# Designing a minibinder for a deazaflavin-dependent nitroreductase

The target is a deazaflavin-dependent nitroreductase family protein from Actinomycetes.

Target sequence: MTTKTFRSRLARALGAGKRAMYRGGRPNVVMRLWNRLDARLYSAGLVIASRAVVLQVPGRISGREITIPLAVADLDDEEYVVSMLGPKANWVRNVEAADGRVVLRRRGRSTAVQLEEVPPAERAPILRRYVAVAPAARPHLGLGPTAPLAEFERIAAEHPVFRIRKRLSP

Starting binder sequence: SEEKRKRLLKIFLDIYDKYAEPIAYLLKKGSPESKEAAKELFSKMVNDFVIAKQALLEEDDDD

Modelled complex:
């Protein structure tokens, strides 16, 4: 398949998605674009492991299962999740109510984990790594990956960070 | 809500538009360096979807 053919098919899919949006429909265009790009990566011999997880935790008010997708920051062989929206985000408050005991789903596999809050003094390098691997988080922190650690130290208290630990027992 | 679904669809299409062409270009070049760059862009694209959905879901709920 030539680059010209791929671009033509991509342009048509984007146009169809925009037209469906104007008509109020919910097209499958995102899934088609995803599958097309994934097939290109597979054909090139690349296997991509997503860093993203889905957090599962009981709602602190309703008791029902709440799920929310989160990006994972990896640093020095440890994995972290970050609240870009701050300490009042619903998922953070649910995690606190559950004493950090949650389920993470990754690539179809669920793992019981303990989320351990990182003290503010230790957050800055993790927050810098987070905005490096998750560009859309940069406006939420107001910092990019080239900012000095001192800038991340300045905002560290406003962005809870949790280390992911596999639980050995409930 | 219908408005949140329309907004999310627009955000997703904008994300694809931002990343898909550069990824395709890097895969066409085919060098080990270009393939690694394509992997990193794809990972960032996935995380951009994740960040957008996370923010939208936090708007909805008391828990």
């Amino acid at each position: 398949m030539t680059t010209k053919t791929f671009r033509s098919r991509l342009a048509r899919a984007l146009g169809a998605g925009k037209r469906a949006m104007y008509r109020g429909g919910r097209p499958n265009v995102v899934m088609r674009l995803w599958n097309r790009l994934d097939a290109r990566l597979y054909s090139a011999g690349l296997v991509i492991a997503s860093r993203a997880v889905v957090l599962q935790v009981p709602g602190r008010i309703s008791g029902r299962e709440i799920t929310i997708p989160l990006a994972v920051a990896d640093l020095d062989d440890e994995e972290y999740v970050v609240s870009m929206l701050g300490p009042k985000a619903n998922w953070v408050r649910n995690v606190e109510a559950a004493d950090g005991r949650v389920v993470l789903r990754r690539r179809g596999r669920s793992t019981a984990v303990q989320l351990e809050e990182v003290p503010p003094a230790e957050r800055a390098p993790i927050l810098r790594r987070y905005v490096a691997v998750a560009p859309a988080a940069r406006p939420h922190l107001g910092l990019g990956p080239t900012a000095p650690l001192a800038e991340f130290e300045r905002i560290a208290a406003e962005h809870p960070v949790f280390r992911i630990r596999k639980r050995l027992s409930p | 809500s219908e408005e949140k679904r329309k907004r999310l669809l627009k955000i997703f299409l904008d994300i694809y538009d931002k990343y898909a062409e550069p990824i395709a270009y890097l895969l066409k070049k085919g060098s080990p360096e270009s393939k690694e760059a394509a992997k990193e862009l794809f990972s960032k694209m996935v995380n951009d979807f994740v960040i957008a959905k996370q923010a939208l879901l936090e708007e909805d709920d008391d828990d």

Every structure and every effect on binding described here comes from computation, not experiment.

## Binder helix 1 and position 44

Q: What is K44->L predicted to do to the interaction with the target?

A: Nothing notable; the interaction holds. K44, in binder helix 2, rests on target P135, close to the like charge of target R138. Leucine removes that charge and adds contact with target V133, to no net benefit. The starting design remains the current lead.

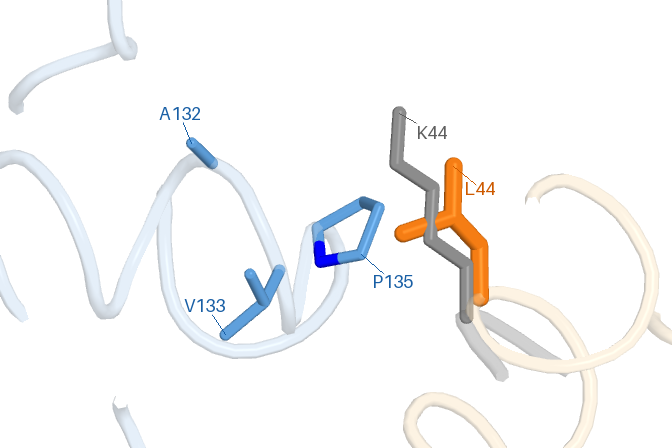
K44->L near target A132, V133 and P135, with the old side chain gray, the new one orange and target residues blue. Each close-up shows one of several predicted models, with close polar atoms joined by dashes; a bond that most other predictions lack is treated as absent in the text.

Q: Would L9->E give a stronger or weaker binder in the model?

A: Stronger, and this mutant becomes the current lead. L9, in helix 1, lies against target M21, whereas glutamate only grazes target R26. Binder M45 also gains contact with target W34. An acid may suit the arginine's neighborhood, but so faint a contact does not fully explain the gain.

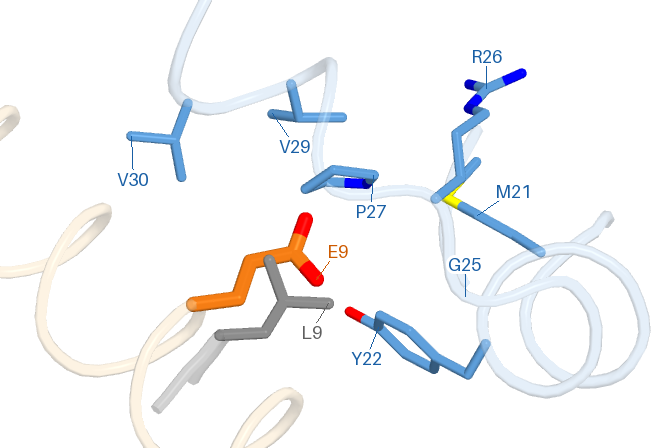
L9->E with target M21, Y22, R26 and nearby residues.

Q: Is K28->D likely to reinforce the interaction?

A: No, it is likely left as is, and the mutation is not kept. In the current lead, binder K28 has no steady partner. Aspartate touches target T3 and R7 and hydrogen bonds to the backbone of target K4, while binder Y16 loses target L33. New contacts need not add up to a predicted gain.

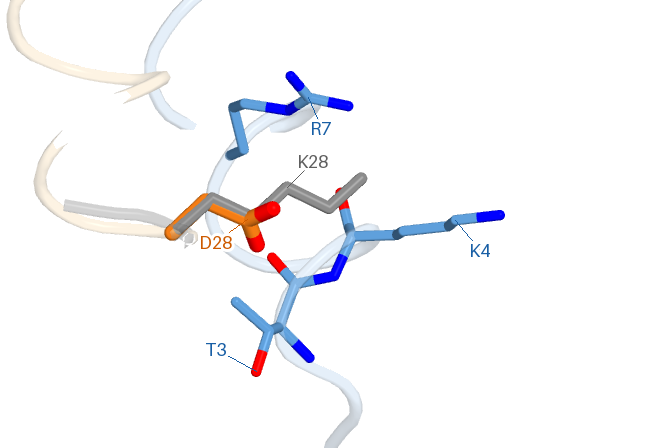
K28->D with target T3, K4 and R7, the old binder overlaid on the new pose.

Q: Does computed binding rise after K44->V?

A: No, it falls steeply, so lysine stays. Both side chains rest on target P135, and the contacts do not explain the drop. Valine branches close to the backbone and suits helices less than lysine or leucine, which may contribute.

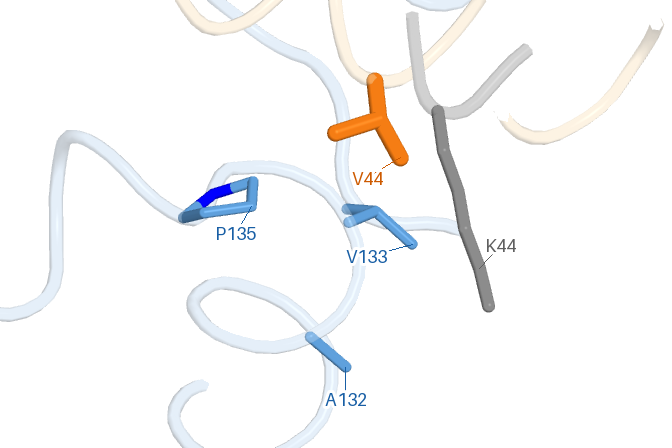
K44->V with target A132, V133 and P135.

Q: Relative to the current lead, is the K44->Y mutant predicted to bind more tightly or more loosely?

A: Much more loosely, and it is dropped. Tyrosine adds target V133 to lysine's P135 contact, just as the tolerated leucine does, so contacts again offer no explanation. Perhaps the site accepts flexible side chains more readily than a rigid ring or an early branch.

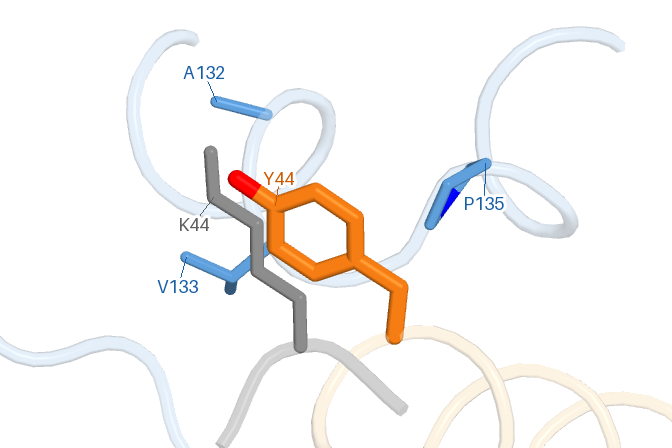
K44->Y with target A132, V133 and P135.

Q: What does L13->A do to the modelled interaction?

A: Little, and the current lead is unchanged. Binder L13 has no consistent contact at this stage, while alanine touches target M21. Contacts from other binder residues to target L33, L46 and I48 lapse. The large side chain appears dispensable.

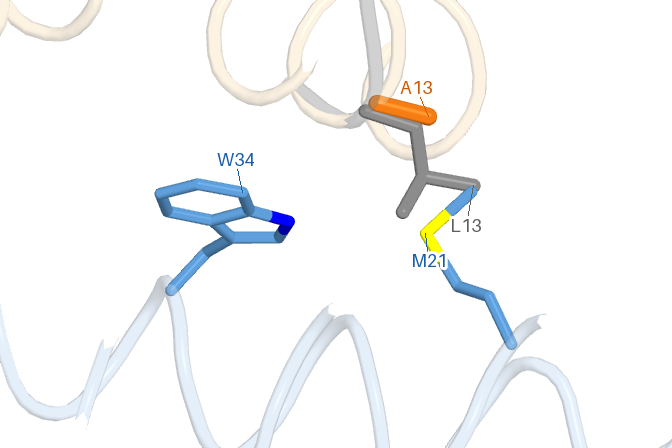
L13->A with target M21 and W34, the old binder overlaid on the new pose.

## Along binder helix 2

Q: With F42->Y, would you expect a stronger or weaker binder?

A: Stronger, by prediction, and the mutation joins L9->E in the current lead. Binder F42 sits among target W34, L37, L41 and I48. Tyrosine keeps this hydrophobic packing and adds hydrogen bonds to target W34 and D38. Binder Y16 and K35 also gain hydrogen bonds to the target backbone, although polar links to target R51 and P69 go. The likely advantage is a hydroxyl that finds partners at the edge of a greasy patch.

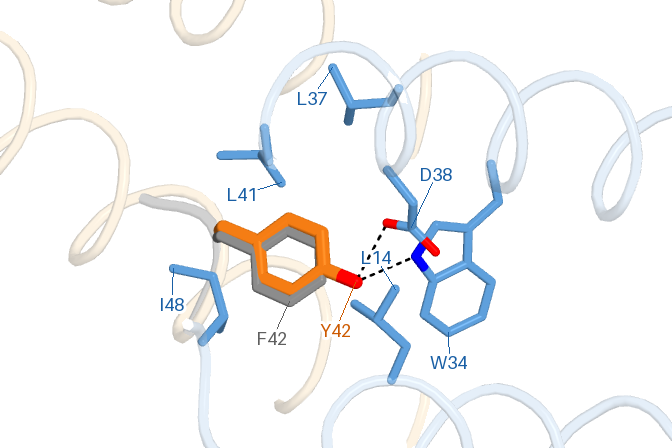
F42->Y with target W34, L37, D38, L41 and I48.

Q: Is the interaction likely to be reinforced by V50->T?

A: No, it is likely undermined, so valine stays. Binder V50 covers target P69, L70 and A71; threonine keeps the first two and trades A71 for A52. The side chains are similar in shape, which suggests a cost for placing a hydroxyl against this nonpolar surface.

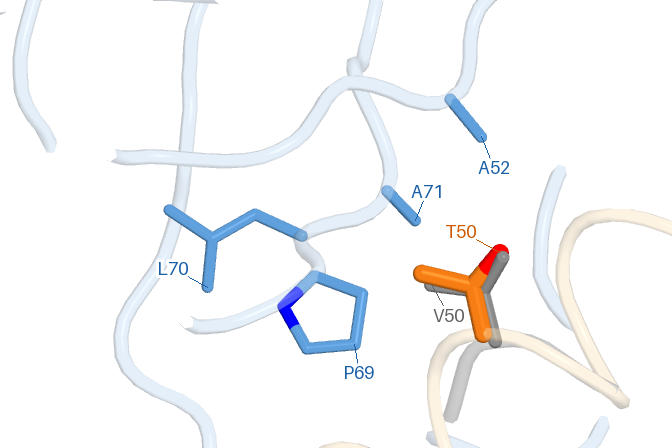
V50->T with target A52, P69, L70 and A71.

Q: Does predicted binding rise after L57->A?

A: No, it falls, and leucine is retained. Both residues touch target I68, but alanine presumably covers less of it. The neighboring binder E58 also loses its contact with target A89 and its hydrogen bond to the backbone of target N90, though it gains a bond to target W91.

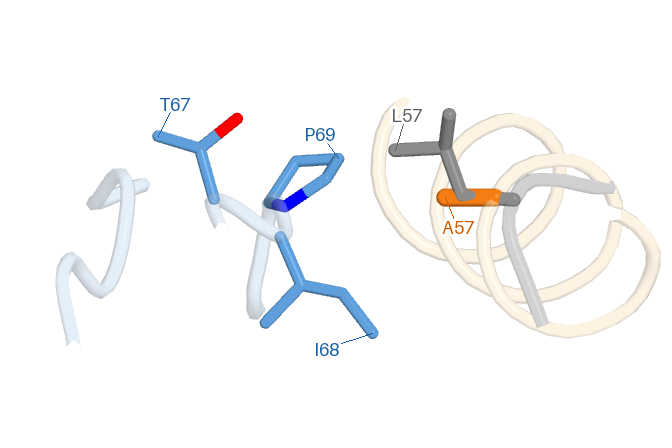
L57->A with target T67, I68 and P69.

## The start of helix 1 and the middle of helix 2

Q: Compared with the current lead, is R5->E a tighter or looser binder in the model?

A: Neither; predicted affinity is about the same, and the mutation is left out. Binder R5 sits near the like-charged target R26, and glutamate turns that pairing into a salt bridge. Such bridges often add little when exposed to water, which may be the case here.

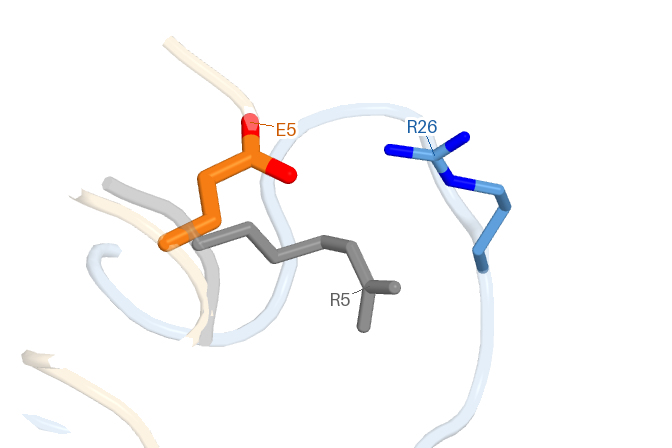
R5->E with target R26.

Q: What is Y42->E expected to do to the interaction?

A: It loosens it greatly, so tyrosine stays. The ring's contacts with target W34, L37, D38, L41 and I48 vanish. The binder shifts, and glutamate instead forms a salt bridge with target K18 and a hydrogen bond with target Y22. Since phenylalanine and tyrosine both occupy the original patch, an aromatic ring seems to anchor the pose. A charged group is probably unwelcome among hydrophobic residues and beside the acidic D38.

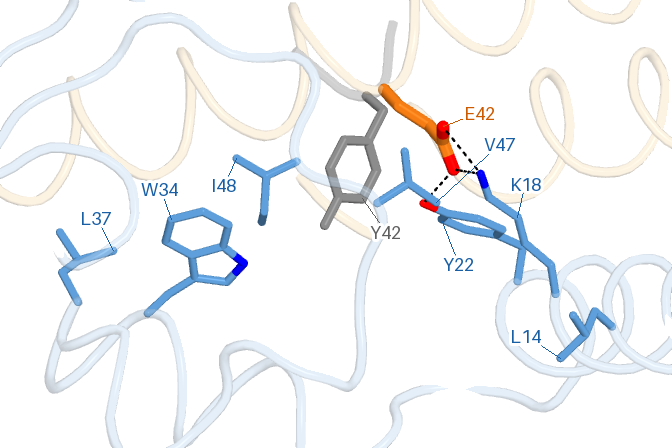
Y42->E with target K18, Y22, W34, L37 and I48.

Q: Would N47->S make the modelled binder stronger or weaker?

A: Weaker, and it is not adopted. Binder N47 nestles against target A71 and A134 and hydrogen bonds to the backbone of target V133. Serine keeps only A134, probably because it is too short to make the same bond. Farther along the helix, binder L57 and E58 also lose contacts.

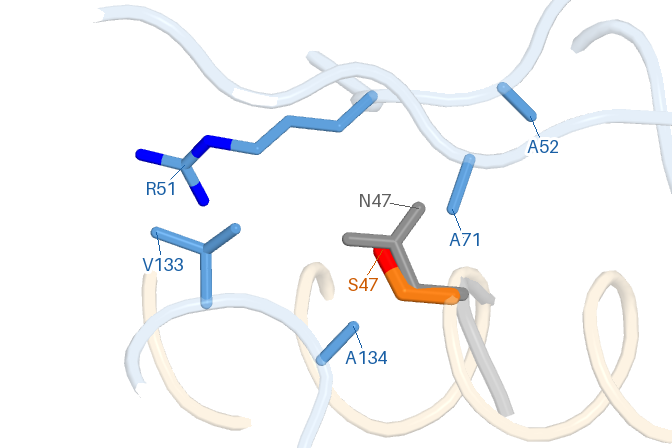
N47->S with target A71, V133 and A134.

## Both helices and the binder's tail

Q: Is F12->Y/I23->V/I51->L likely to reinforce the interaction?

A: Yes, it is likely reinforced, and all three mutations enter the current lead. In helix 1, Y12 keeps target V30 but loses M21, and V23 touches target L37 as isoleucine did. In helix 2, L51 keeps target M84, A136 and A137 but loses A134. Binder Q54 regains a hydrogen bond to the backbone of target P69. These conservative changes may improve the fit, but none can be credited individually.

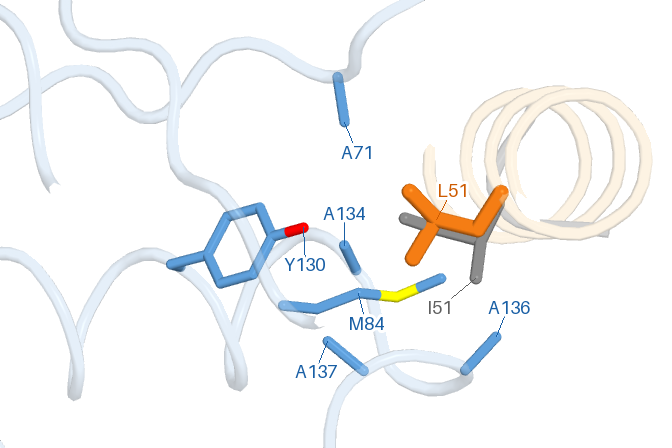
I51->L with target M84, A134, A136 and A137.

Q: Does computed binding rise after Q54->R?

A: No, it falls sharply, and glutamine stays. Binder Q54 lies against target I68 and L70 while hydrogen bonding to the backbone of target P69. With arginine, the model cannot place the binder reliably, so its new contacts are unknown. A longer, charged side chain may fit poorly on this largely nonpolar strand.

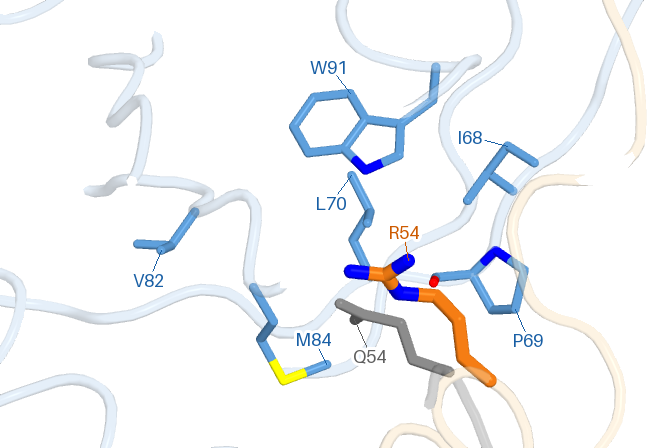
Q54->R with target I68, P69, L70 and M84.

Q: Is A20->W/K39->M/D63->Y predicted to be a tighter or looser binder than the current lead?

A: Looser, and the mutant is set aside. Binder position 20 goes from grazing target L37 to grazing target L14, while M39 keeps lysine's contacts with target L46 and I48. In the tail, D63 hydrogen bonds with target I61, S62 and N94; tyrosine rests on target R60, I61 and N90, with hydrogen bonding reduced to a backbone link to S62. The pose shifts, and binder Y16 and V23 leave target L37. Either bulky ring could be responsible, but the mutations are not tested separately.

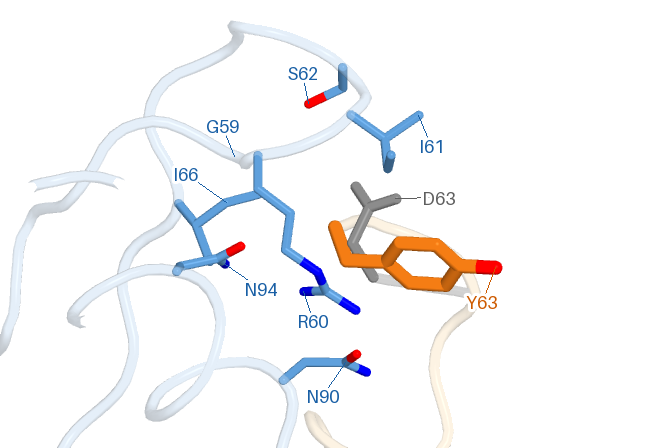
D63->Y with target R60, I61, S62, N90 and N94.

Q: What does Y12->D/Y16->F/E58->I do to the predicted interaction?

A: It loosens it severely, leaving no trustworthy pose, and none of the three is kept. In the current lead, binder Y12 touches target V30. Binder Y16 covers target L33, W34 and L37 and hydrogen bonds to the L33 backbone, while binder E58 bonds to the backbone of target N90 and W91. The mutant puts a charge at a hydrophobic contact and removes both residues' hydrogen-bonding groups; any of these could matter.

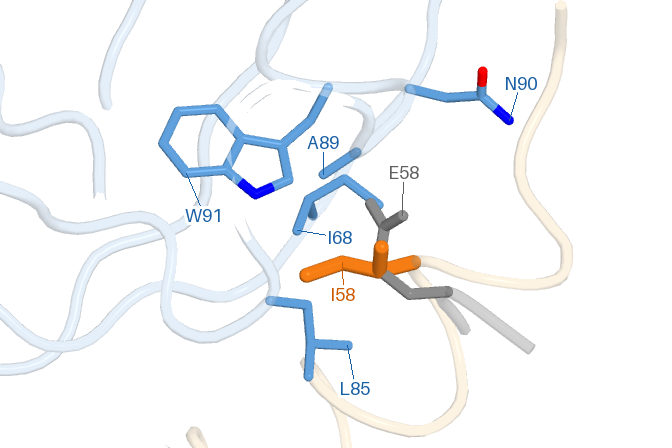
E58->I with target I68, L85, A89, N90 and W91.

Q: Would you expect R5->M/L27->M/E58->F to give a stronger or weaker binder?

A: Much weaker in the model, so the current lead stands. Binder position 5 has no stable contact before or after. M27 keeps target L41 and trades R40 for A44 and L46. F58 touches target L85 and A89 but loses glutamate's contact with I68 and its backbone bonds to N90 and W91. Both mutants that replace E58 fare badly, which hints that those bonds matter, though each carries other mutations.

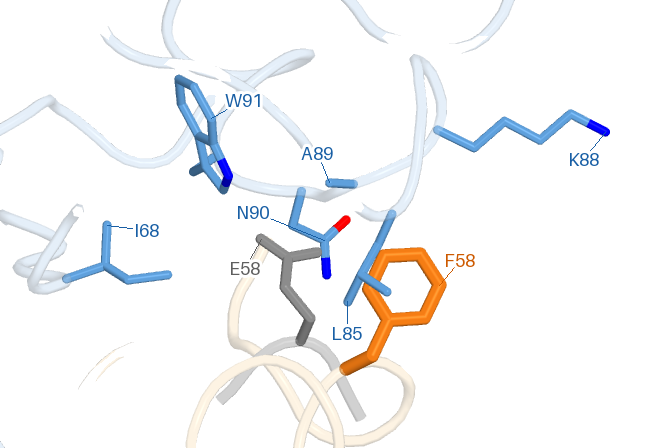
E58->F with target L85, A89, N90 and W91.

Q: Is E9->D likely to reinforce the interaction?

A: No, it is likely left as is, and glutamate is retained. Binder E9 now rests against target N28, and the shorter aspartate hydrogen bonds to that same residue. Either acid appears to serve.

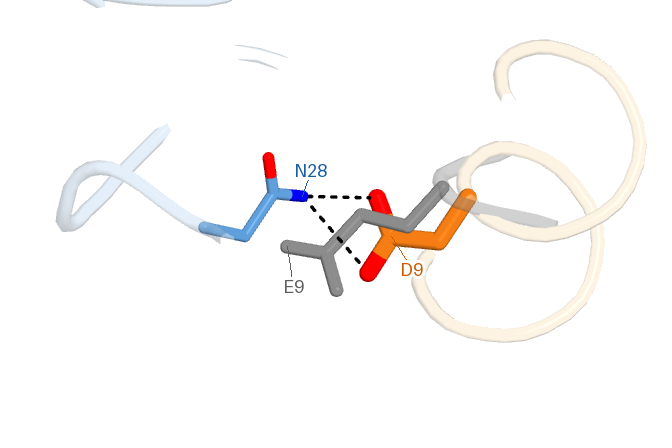
E9->D with target N28.

Q: Does modelled binding rise after E9->N/A20->V/Q54->L?

A: No, it falls heavily, with no dependable pose, and the mutant is discarded. Binder E9, beside target N28, loses its charge, and A20, which skims target L37, gains bulk. Leucine at binder position 54 cannot make glutamine's hydrogen bond to the target P69 backbone. The poor result with arginine makes this position a suspect, but the cause is not isolated.

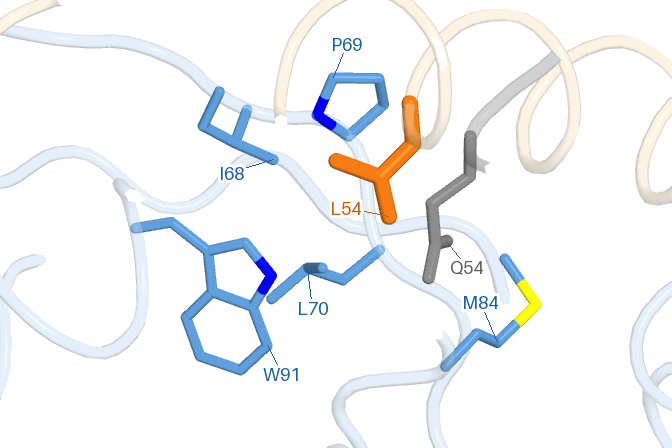
Q54->L with target I68, P69, L70 and M84.

## What this target wants from a binder

The best design carries L9->E/F12->Y/I23->V/F42->Y/I51->L and is predicted to bind far better than the starting design, with a confidently modelled interface.

Final binder sequence: SEEKRKRLEKIYLDIYDKYAEPVAYLLKKGSPESKEAAKELYSKMVNDFVLAKQALLEEDDDD

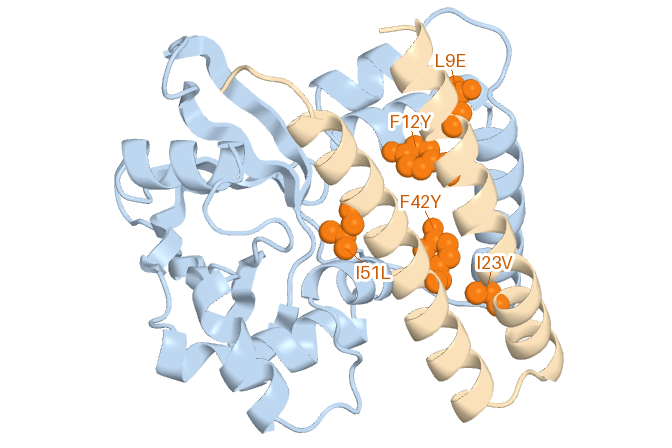
The final complex, with the target pale blue, the binder pale orange and side chains that differ from the start as orange spheres.

The predictions favor an aromatic anchor at binder position 42, with tyrosine preferred for packing among target W34, L37, L41 and I48 while hydrogen bonding to W34 and D38. Binder Y16, V23, L27, M45 and F49 cover the same target helix. Farther along helix 2, the predictions favor nonpolar V50 and a full-sized L57 against the target's I68 to L70 strand, with L51 beside target M84, A136 and A137.

Polar side chains that reach the target backbone appear worth preserving: binder N47 and Q54 and, on less direct evidence, Y16, E58 and D63. An acid suits binder position 9, and lysine or leucine suits 44, while the single mutations at 5, 13 and 28 make little predicted difference.

The predictions argue against glutamate at binder position 42, valine or tyrosine at 44, threonine at 50, arginine at 54, and shortening the side chain at 47 or 57.